Mutating a helical minibinder against UPF0102 protein E7650_00320

A lysine on one of the target's helices stood out at this site, offering a positive charge beside a largely nonpolar stretch of helix, strand and loop. The target was UPF0102 protein E7650_00320 from an Oscillospiraceae bacterium, possibly just one domain of it. All structures and binding changes here were predicted by computation, not observed.

Target sequence: MKTEKQKIGRKGERAAARLLRRSGYRVVAKNCYFGKNELDIVARDKQYIVFVEVKARTADTLLDFTARPSEAVDPEKRRRTVAAAICYLKQHPTPLCPRFDVVEVYFDRERRHRLLKINHIANAFTASGKTR

Starting binder, 83 residues: MTEEEKKAREFYQQWYEFFRAYFEDLEKEYKSSDGKKGKKAKELMEKLLKQLKKLAEEIPDEELRKSFEKMYNKFWKKFEELQ

Co-folded model of the target and the binder:
Amino acid sequence: MKTEKQKIGRKGERAAARLLRRSGYRVVAKNCYFGKNELDIVARDKQYIVFVEVKARTADTLLDFTARPSEAVDPEKRRRTVAAAICYLKQHPTPLCPRFDVVEVYFDRERRHRLLKINHIANAFTASGKTR
Amino acid sequence: MTEEEKKAREFYQQWYEFFRAYFEDLEKEYKSSDGKKGKKAKELMEKLLKQLKKLAEEIPDEELRKSFEKMYNKFWKKFEELQ
């Protein structure tokens, strides 16, 4: 049986995948593991192969998300994501430009099936791990 | 700077950072591996160099193009020194 945190994470990943598909990306992989490193979603379009980290959270309905800055991805997590992406590309070579995105997913704290907001941050960090 | 110029710069910067990270990873793998795994790492480094050279030729901005050419020359030299 999955914990509440794991259930919210899975719901967030499904919501992120739907957003990416509606935005014109093809989701080519989810939850890939390379040792201790994980890729949440791998997506692509005509120009990019995109490695997407999903950050799922609960929040209050009255919170104004438009005024809040996006939280940066932890430096260690950025490094692990780049390492995982390199491993992925060794197995699935592509001429597409690698890009690292974040999708933030906010569910209602009281009604966790209810999506409050989803925020797609393209080019959230580079392969060197620096934020944009 | 226009939005189109800014997007183009971001596109090439992402490539720049990725080529460096990927080539360095492959170089480390080659030096630490033998046999099939090392041979594949060297093959991938060569493919990466060809891709980098092709991309550099397509860059219209001279400053960016020179940066890619410098990276290509540096990595090519490292590649030639491999056994």

Each mutant was built on, and compared with, the best design so far, called the reference. Mutations were always in the binder, whose first helix supplied most of the interface.

1. The first mutant had tyrosine in place of Gln13, which had no steady contact, and isoleucine in place of Gln51, which hydrogen-bonded to the backbone of target Pro95. It ranked about level, so the reference stayed. Tyr13 found no lasting partner, while Ile51 traded the hydrogen bond for packing on Pro95, perhaps an even exchange.

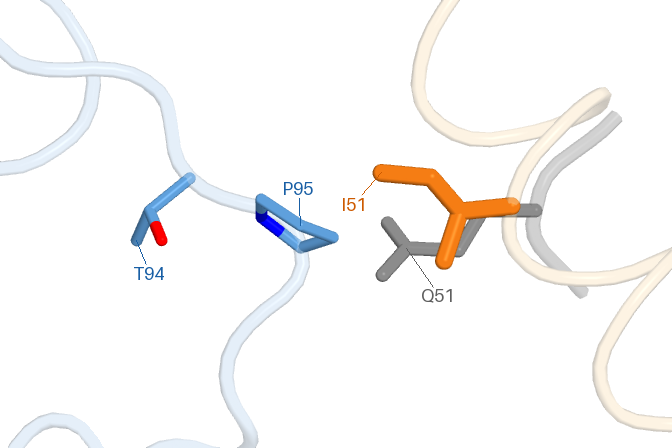
Isoleucine in place of Gln51 near Thr94 and Pro95, with the old side chain gray, the new one orange and target residues blue. Each close-up shows one of several predicted models, with close polar atoms joined by dashes; the description keeps to bonds found in a majority of the models.

2. Aspartate went in place of both Glu10 and Phe11, and valine in place of Tyr22. Glu10 had grazed target Asn123 and Arg132, Phe11 had packed on target Tyr48 and Cys97, and Tyr22 on target Ile86 and Lys90. The mutant ranked higher and became the reference, carrying all three forward. Asp10 formed a salt bridge with Arg132, Asp11 kept the packing and hydrogen-bonded to Tyr48, and Val22 lay against target Leu89 and Lys90. Binder Lys7 also gained a hydrogen bond to Tyr48, and Gln14 bonded to the backbone of target Pro98 and Ala127. Better polar pairing may have helped, but no single mutation could be credited.

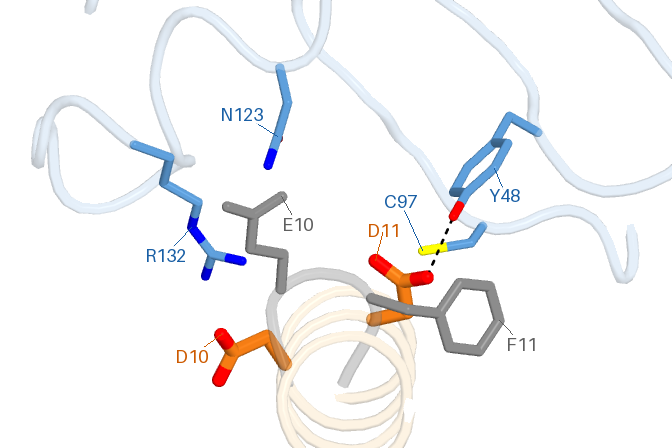
Aspartates in place of Phe11 and Glu10, with target Tyr48, Cys97, Asn123 and Arg132.

3. Next came tyrosine in place of Asp11, the partner of target Tyr48 and Cys97, and methionine in place of both Leu44, which rested on target Pro93, and Lys47, which only brushed it. This ranked far lower, with no reliable binding mode. Losing the aspartate's hydrogen bond may have contributed, though the methionines were not tested separately.

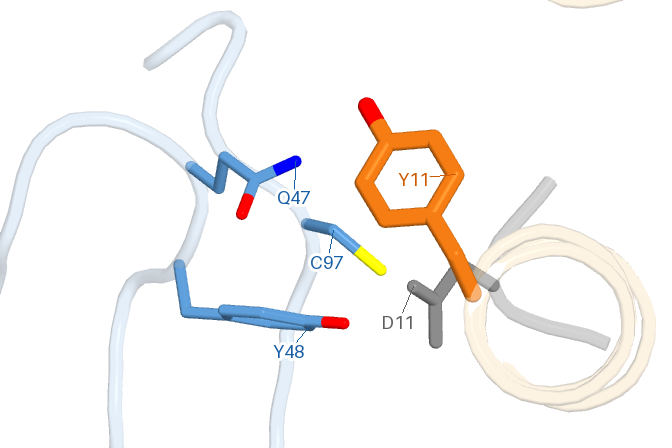
Tyrosine in place of Asp11, with target Gln47, Tyr48 and Cys97.

4. Arginine was put in place of both Asp25 and Leu26. Both had packed on target Lys90, and Asp25 also made a salt bridge with it. The ranking fell far lower, and the binder could not be placed with confidence. Positive charges crowding a lysine would be expected to repel it.

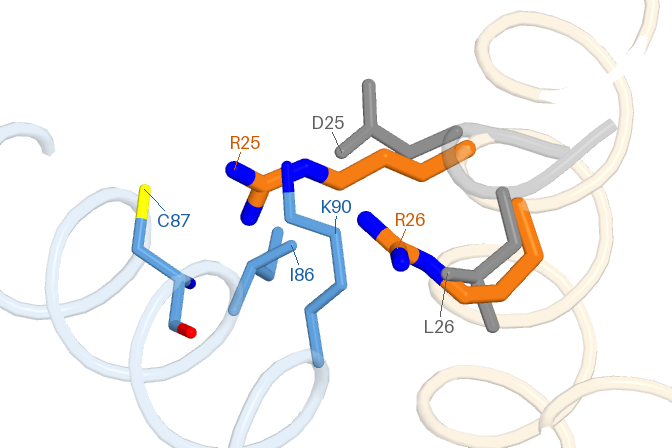
Arginines in place of Asp25 and Leu26, overlaid on the earlier pose near target Ile86, Cys87 and Lys90.

5. This mutant combined glutamate in place of Asp10 with glutamine in place of Asp25, residues that had formed salt bridges with target Arg132 and Lys90, respectively. It ranked far lower and had no dependable pose. Glutamate preserved its position's charge while glutamine did not, making position 25 the likelier cause.

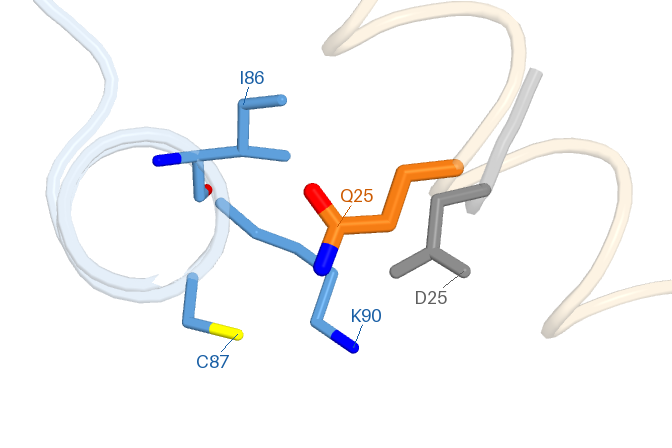
Glutamine in place of Asp25, overlaid on the earlier pose near target Ile86, Cys87 and Lys90.

6. Proline went in place of Val22, which packed on target Leu89 and Lys90, and glutamate in place of Gln51, which lay on target Thr94 and Pro95. The pair ranked lower. The binder sat differently, with Pro22 on target Arg79 and Val82, and Glu51 against Ile86 and salt-bridged to Lys90. Proline may have distorted the first helix, and the new contacts evidently did not compensate.

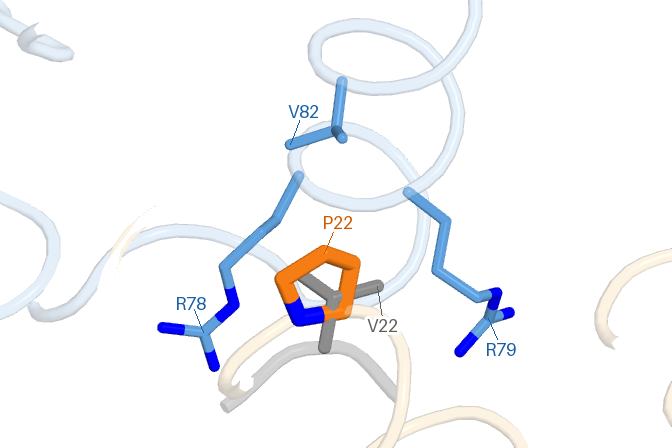
Proline in place of Val22, with the old binder overlaid on the new pose near target Arg78, Arg79 and Val82.

7. Isoleucine in place of Val22 added one carbon to the side chain touching target Leu89 and Lys90. It ranked about the same, and valine was kept. Ile22 had the same partners, although neighboring binder residues lost some packing. The spot seemed to accept either branched side chain.

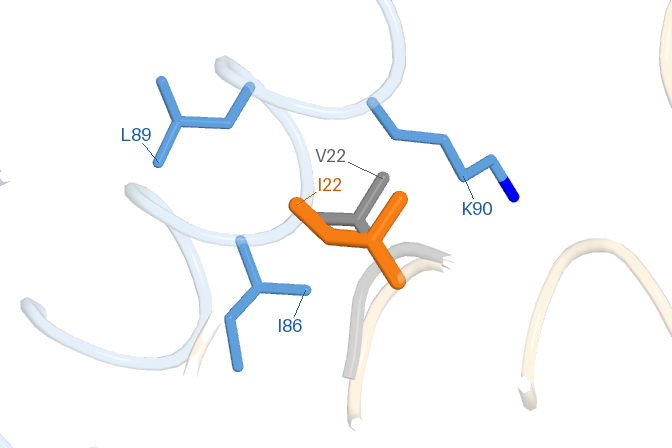
Isoleucine in place of Val22, with target Ile86, Leu89 and Lys90.

8. Tryptophan in place of Asp25, the charge partner of target Lys90, came with isoleucine in place of Lys47, which scarcely reached target Pro93. The mutant ranked far lower, without a convincing docked structure. Since Lys47 had touched so little, the lost salt bridge was the more plausible reason.

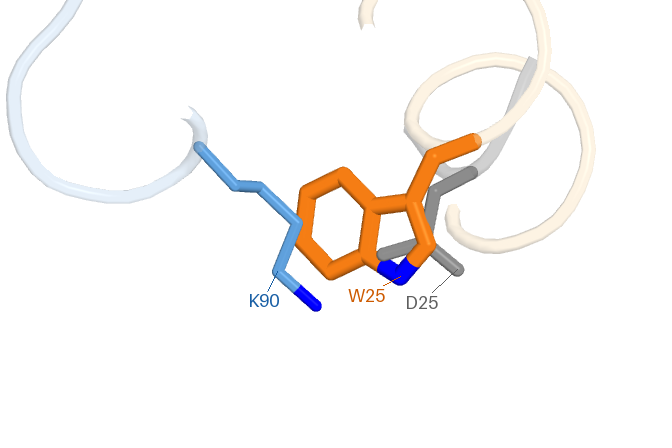
Tryptophan in place of Asp25, overlaid on the earlier pose beside target Lys90.

9. Proline in place of Val22 was then tried alone, at the contact with target Leu89 and Lys90. It ranked far lower, and no trustworthy pose emerged. Proline lacks the backbone NH needed for helical hydrogen bonding, so it probably disrupted the helix in the middle of the binding face.

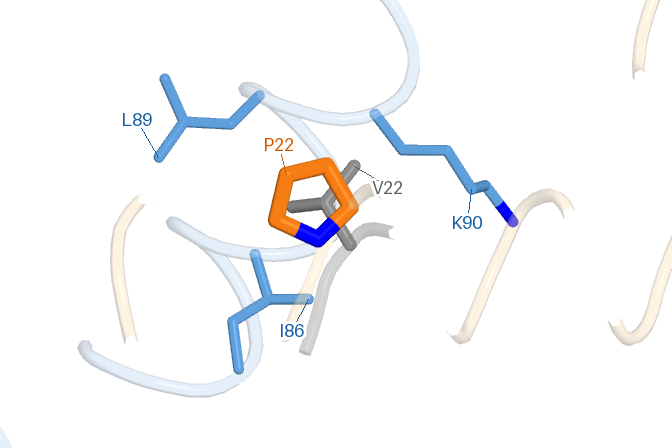
Proline in place of Val22, overlaid on the earlier pose near target Ile86, Leu89 and Lys90.

10. Tyrosine in place of Phe18 added a hydroxyl to a ring nestled among target Val82, Ile86, Leu89, Pro98, Phe100 and Ala127. The result ranked far lower, and its placement was uncertain. That nonpolar pocket probably offered neither room nor a hydrogen-bonding partner for the hydroxyl.

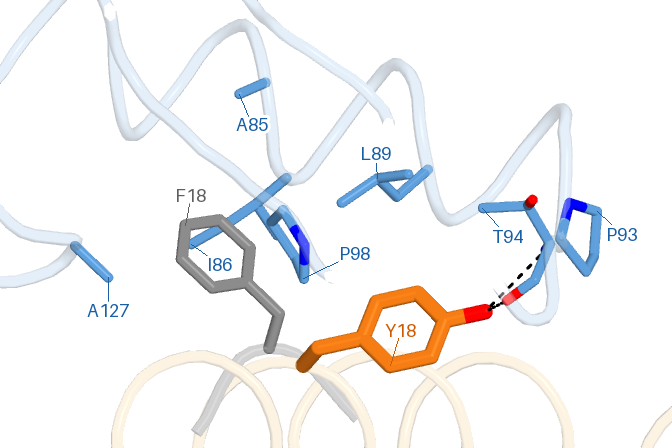
Tyrosine in place of Phe18, with target residues including Ile86, Leu89, Pro98 and Ala127.

11. Serine in place of Asp25 was the only mutation here, at the salt bridge to target Lys90. This ranked far lower, with no settled binding mode. A small polar group apparently could not stand in for the carboxylate, and this time no other mutation shared the blame.

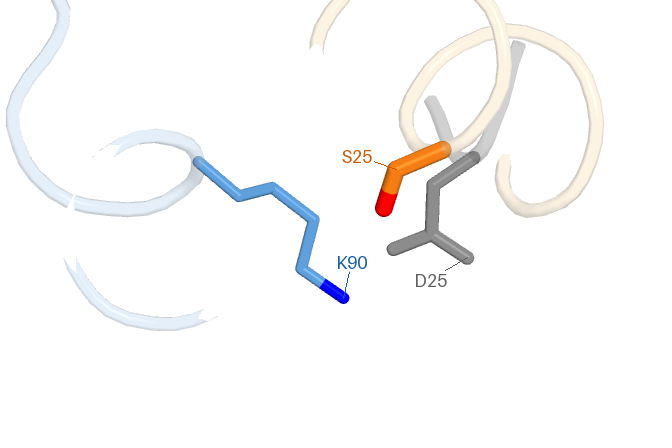
Serine in place of Asp25, overlaid on the earlier pose beside target Lys90.

12. Leucine in place of Asp25 put a nonpolar side chain of similar shape where the acid had packed and paired with target Lys90. It too ranked far lower and lacked a credible pose. Together with the serine result, this suggested that the charge mattered more than filling the space.

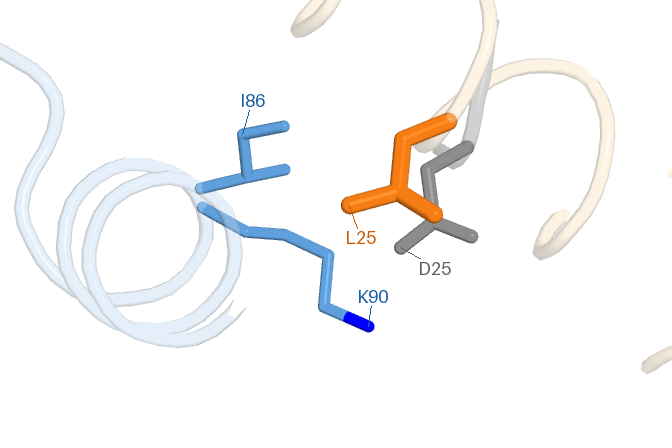
Leucine in place of Asp25, overlaid on the earlier pose near target Ile86 and Lys90.

13. This mutant had histidine in place of Asp11, glutamate in place of Asp25 and aspartate in place of Glu29. Asp11 had hydrogen-bonded to target Tyr48, and the other two had formed salt bridges with target Lys90. It ranked far lower, with no reliable placement. Both charges facing Lys90 survived, so side-chain reach may have mattered, or the histidine may have been responsible.

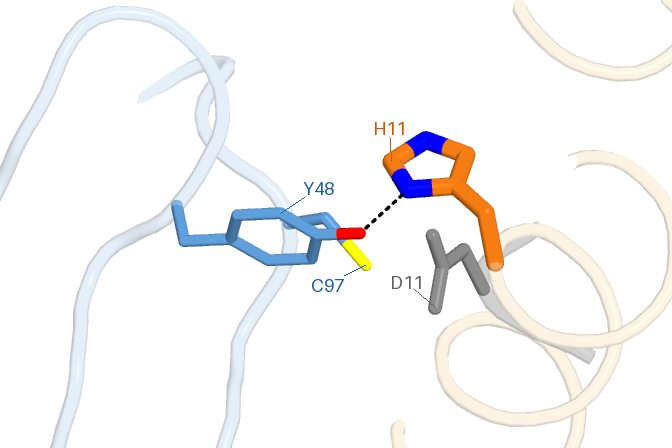
Histidine in place of Asp11, with target Tyr48 and Cys97.

14. Histidine went in place of both Asp11 and Gln14, and glycine in place of Leu26. The old residues had hydrogen-bonded to target Tyr48, bonded to the backbone of target Pro98 and Ala127, and packed on target Lys90, respectively. The mutant ranked lower. His11 kept the packing on Tyr48 and Cys97 without the hydrogen bond, His14 bonded to target Asn123 instead, and Gly26 had no steady contact. Binder Lys7 also let go of Tyr48. Any of these losses could have hurt, but the surviving pose suggested that His11 alone did not explain the previous result.

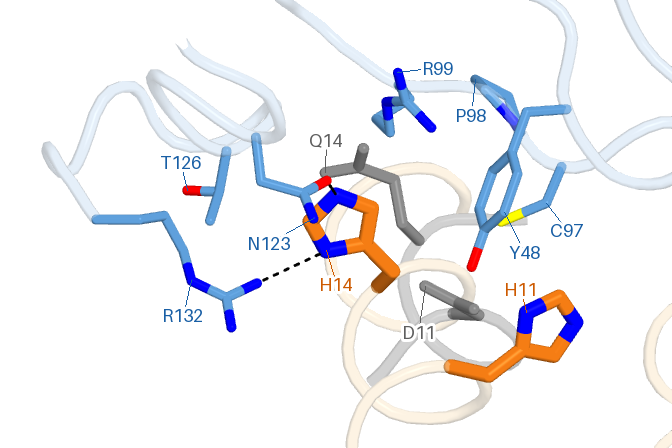
Histidines in place of Gln14 and Asp11, with target residues including Tyr48, Cys97, Pro98 and Asn123.

15. Glutamate in place of Lys7, which hydrogen-bonded to target Tyr48, was paired with tyrosine in place of Glu29, which made a salt bridge with target Lys90. They ranked far lower, leaving the pose unresolved. Each altered a polar contact at one end of the interface, so either could have been the cause.

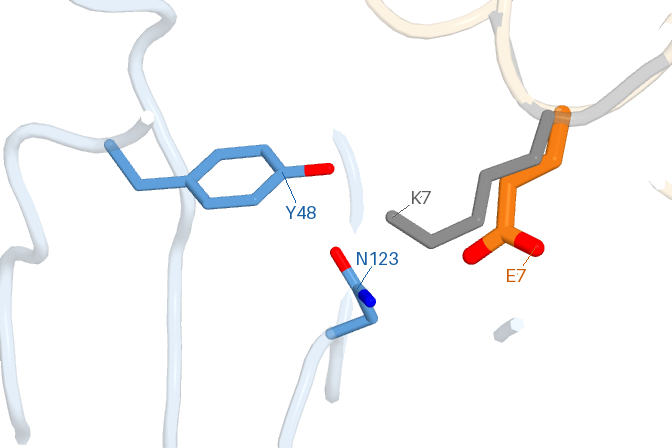
Glutamate in place of Lys7, with target Tyr48 and Asn123.

16. Leucine in place of Phe18 changed the side chain in the pocket lined by target Val82, Ile86, Leu89, Pro98, Phe100 and Ala127. The mutant ranked higher and became the reference. Leu18 packed on Ile86, Leu89 and Pro98, a smaller footprint, so added contact was not the explanation. Given the tyrosine result, the pocket may have been tight and better suited to a compact nonpolar group.

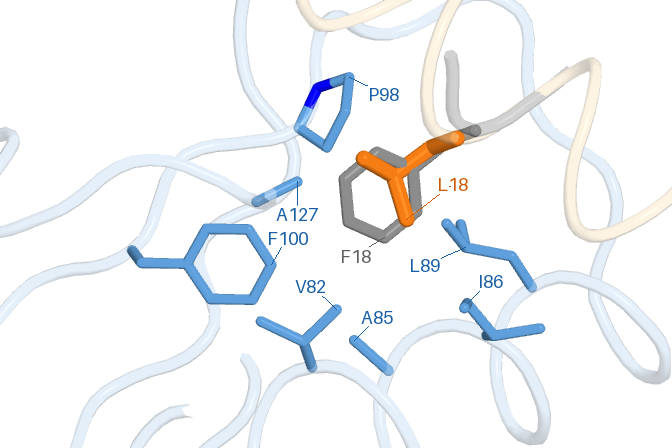
Leucine in place of Phe18, with target residues including Ile86, Leu89, Pro98 and Phe100.

17. Aspartate went in place of Glu29, a salt-bridge partner of target Lys90, and tyrosine in place of Gln51, which by then packed on target Pro93 and Thr94. This ranked higher, and both were kept. Asp29 preserved the salt bridge, while Tyr51 covered Pro93, Thr94 and Pro95. Binder Trp15 gained packing on Pro95 and a hydrogen bond to the Thr94 backbone, and Leu18 reached target Phe100. Aromatic rings often pack well against proline, which may have helped, though neither mutation was tested alone.

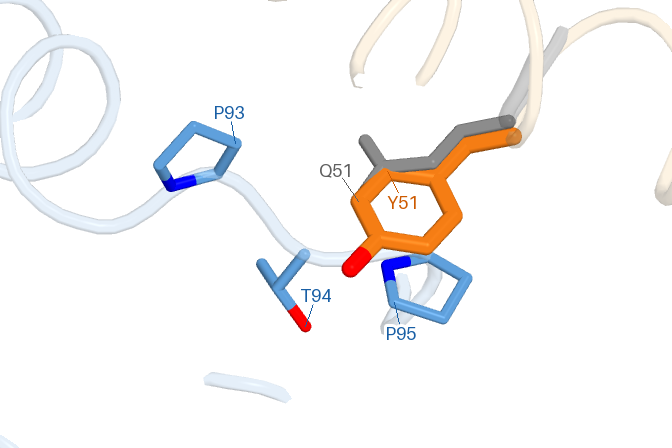
Tyrosine in place of Gln51, with target Pro93, Thr94 and Pro95.

The best design overall was mutant 17, which carried Asp10, Asp11, Leu18, Val22, Asp29 and Tyr51. It ranked far higher than the start, with a confidently predicted interface.

Final sequence: MTEEEKKARDDYQQWYELFRAVFEDLEKDYKSSDGKKGKKAKELMEKLLKYLKKLAEEIPDEELRKSFEKMYNKFWKKFEELQ

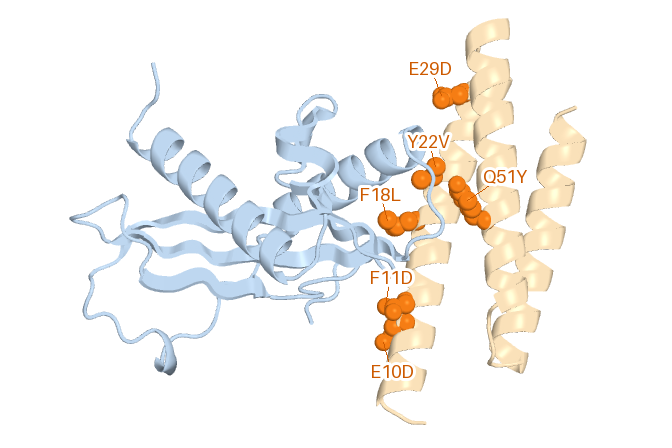
The final complex, with the target pale blue, the binder pale orange and side chains that differ from the start as orange spheres.

For this target, the predictions favored acidic partners for Lys90: aspartate at binder position 25 above all, supported by an acid at 29, with Leu26 packing alongside. The nonpolar patch around target Leu89, Pro98 and Phe100 suited leucine at binder position 18, and the neighboring helix surface accepted valine or isoleucine at 22. The best model also used binder Lys7 and Asp11 to hydrogen-bond with target Tyr48, Gln14 to engage the backbone of Pro98 and Ala127, and Trp15 and Tyr51 to cover the loop from Pro93 to Pro95, although these were not tested individually. The predictions argued against neutral or positive side chains at binder position 25, tyrosine at 18 and proline at 22.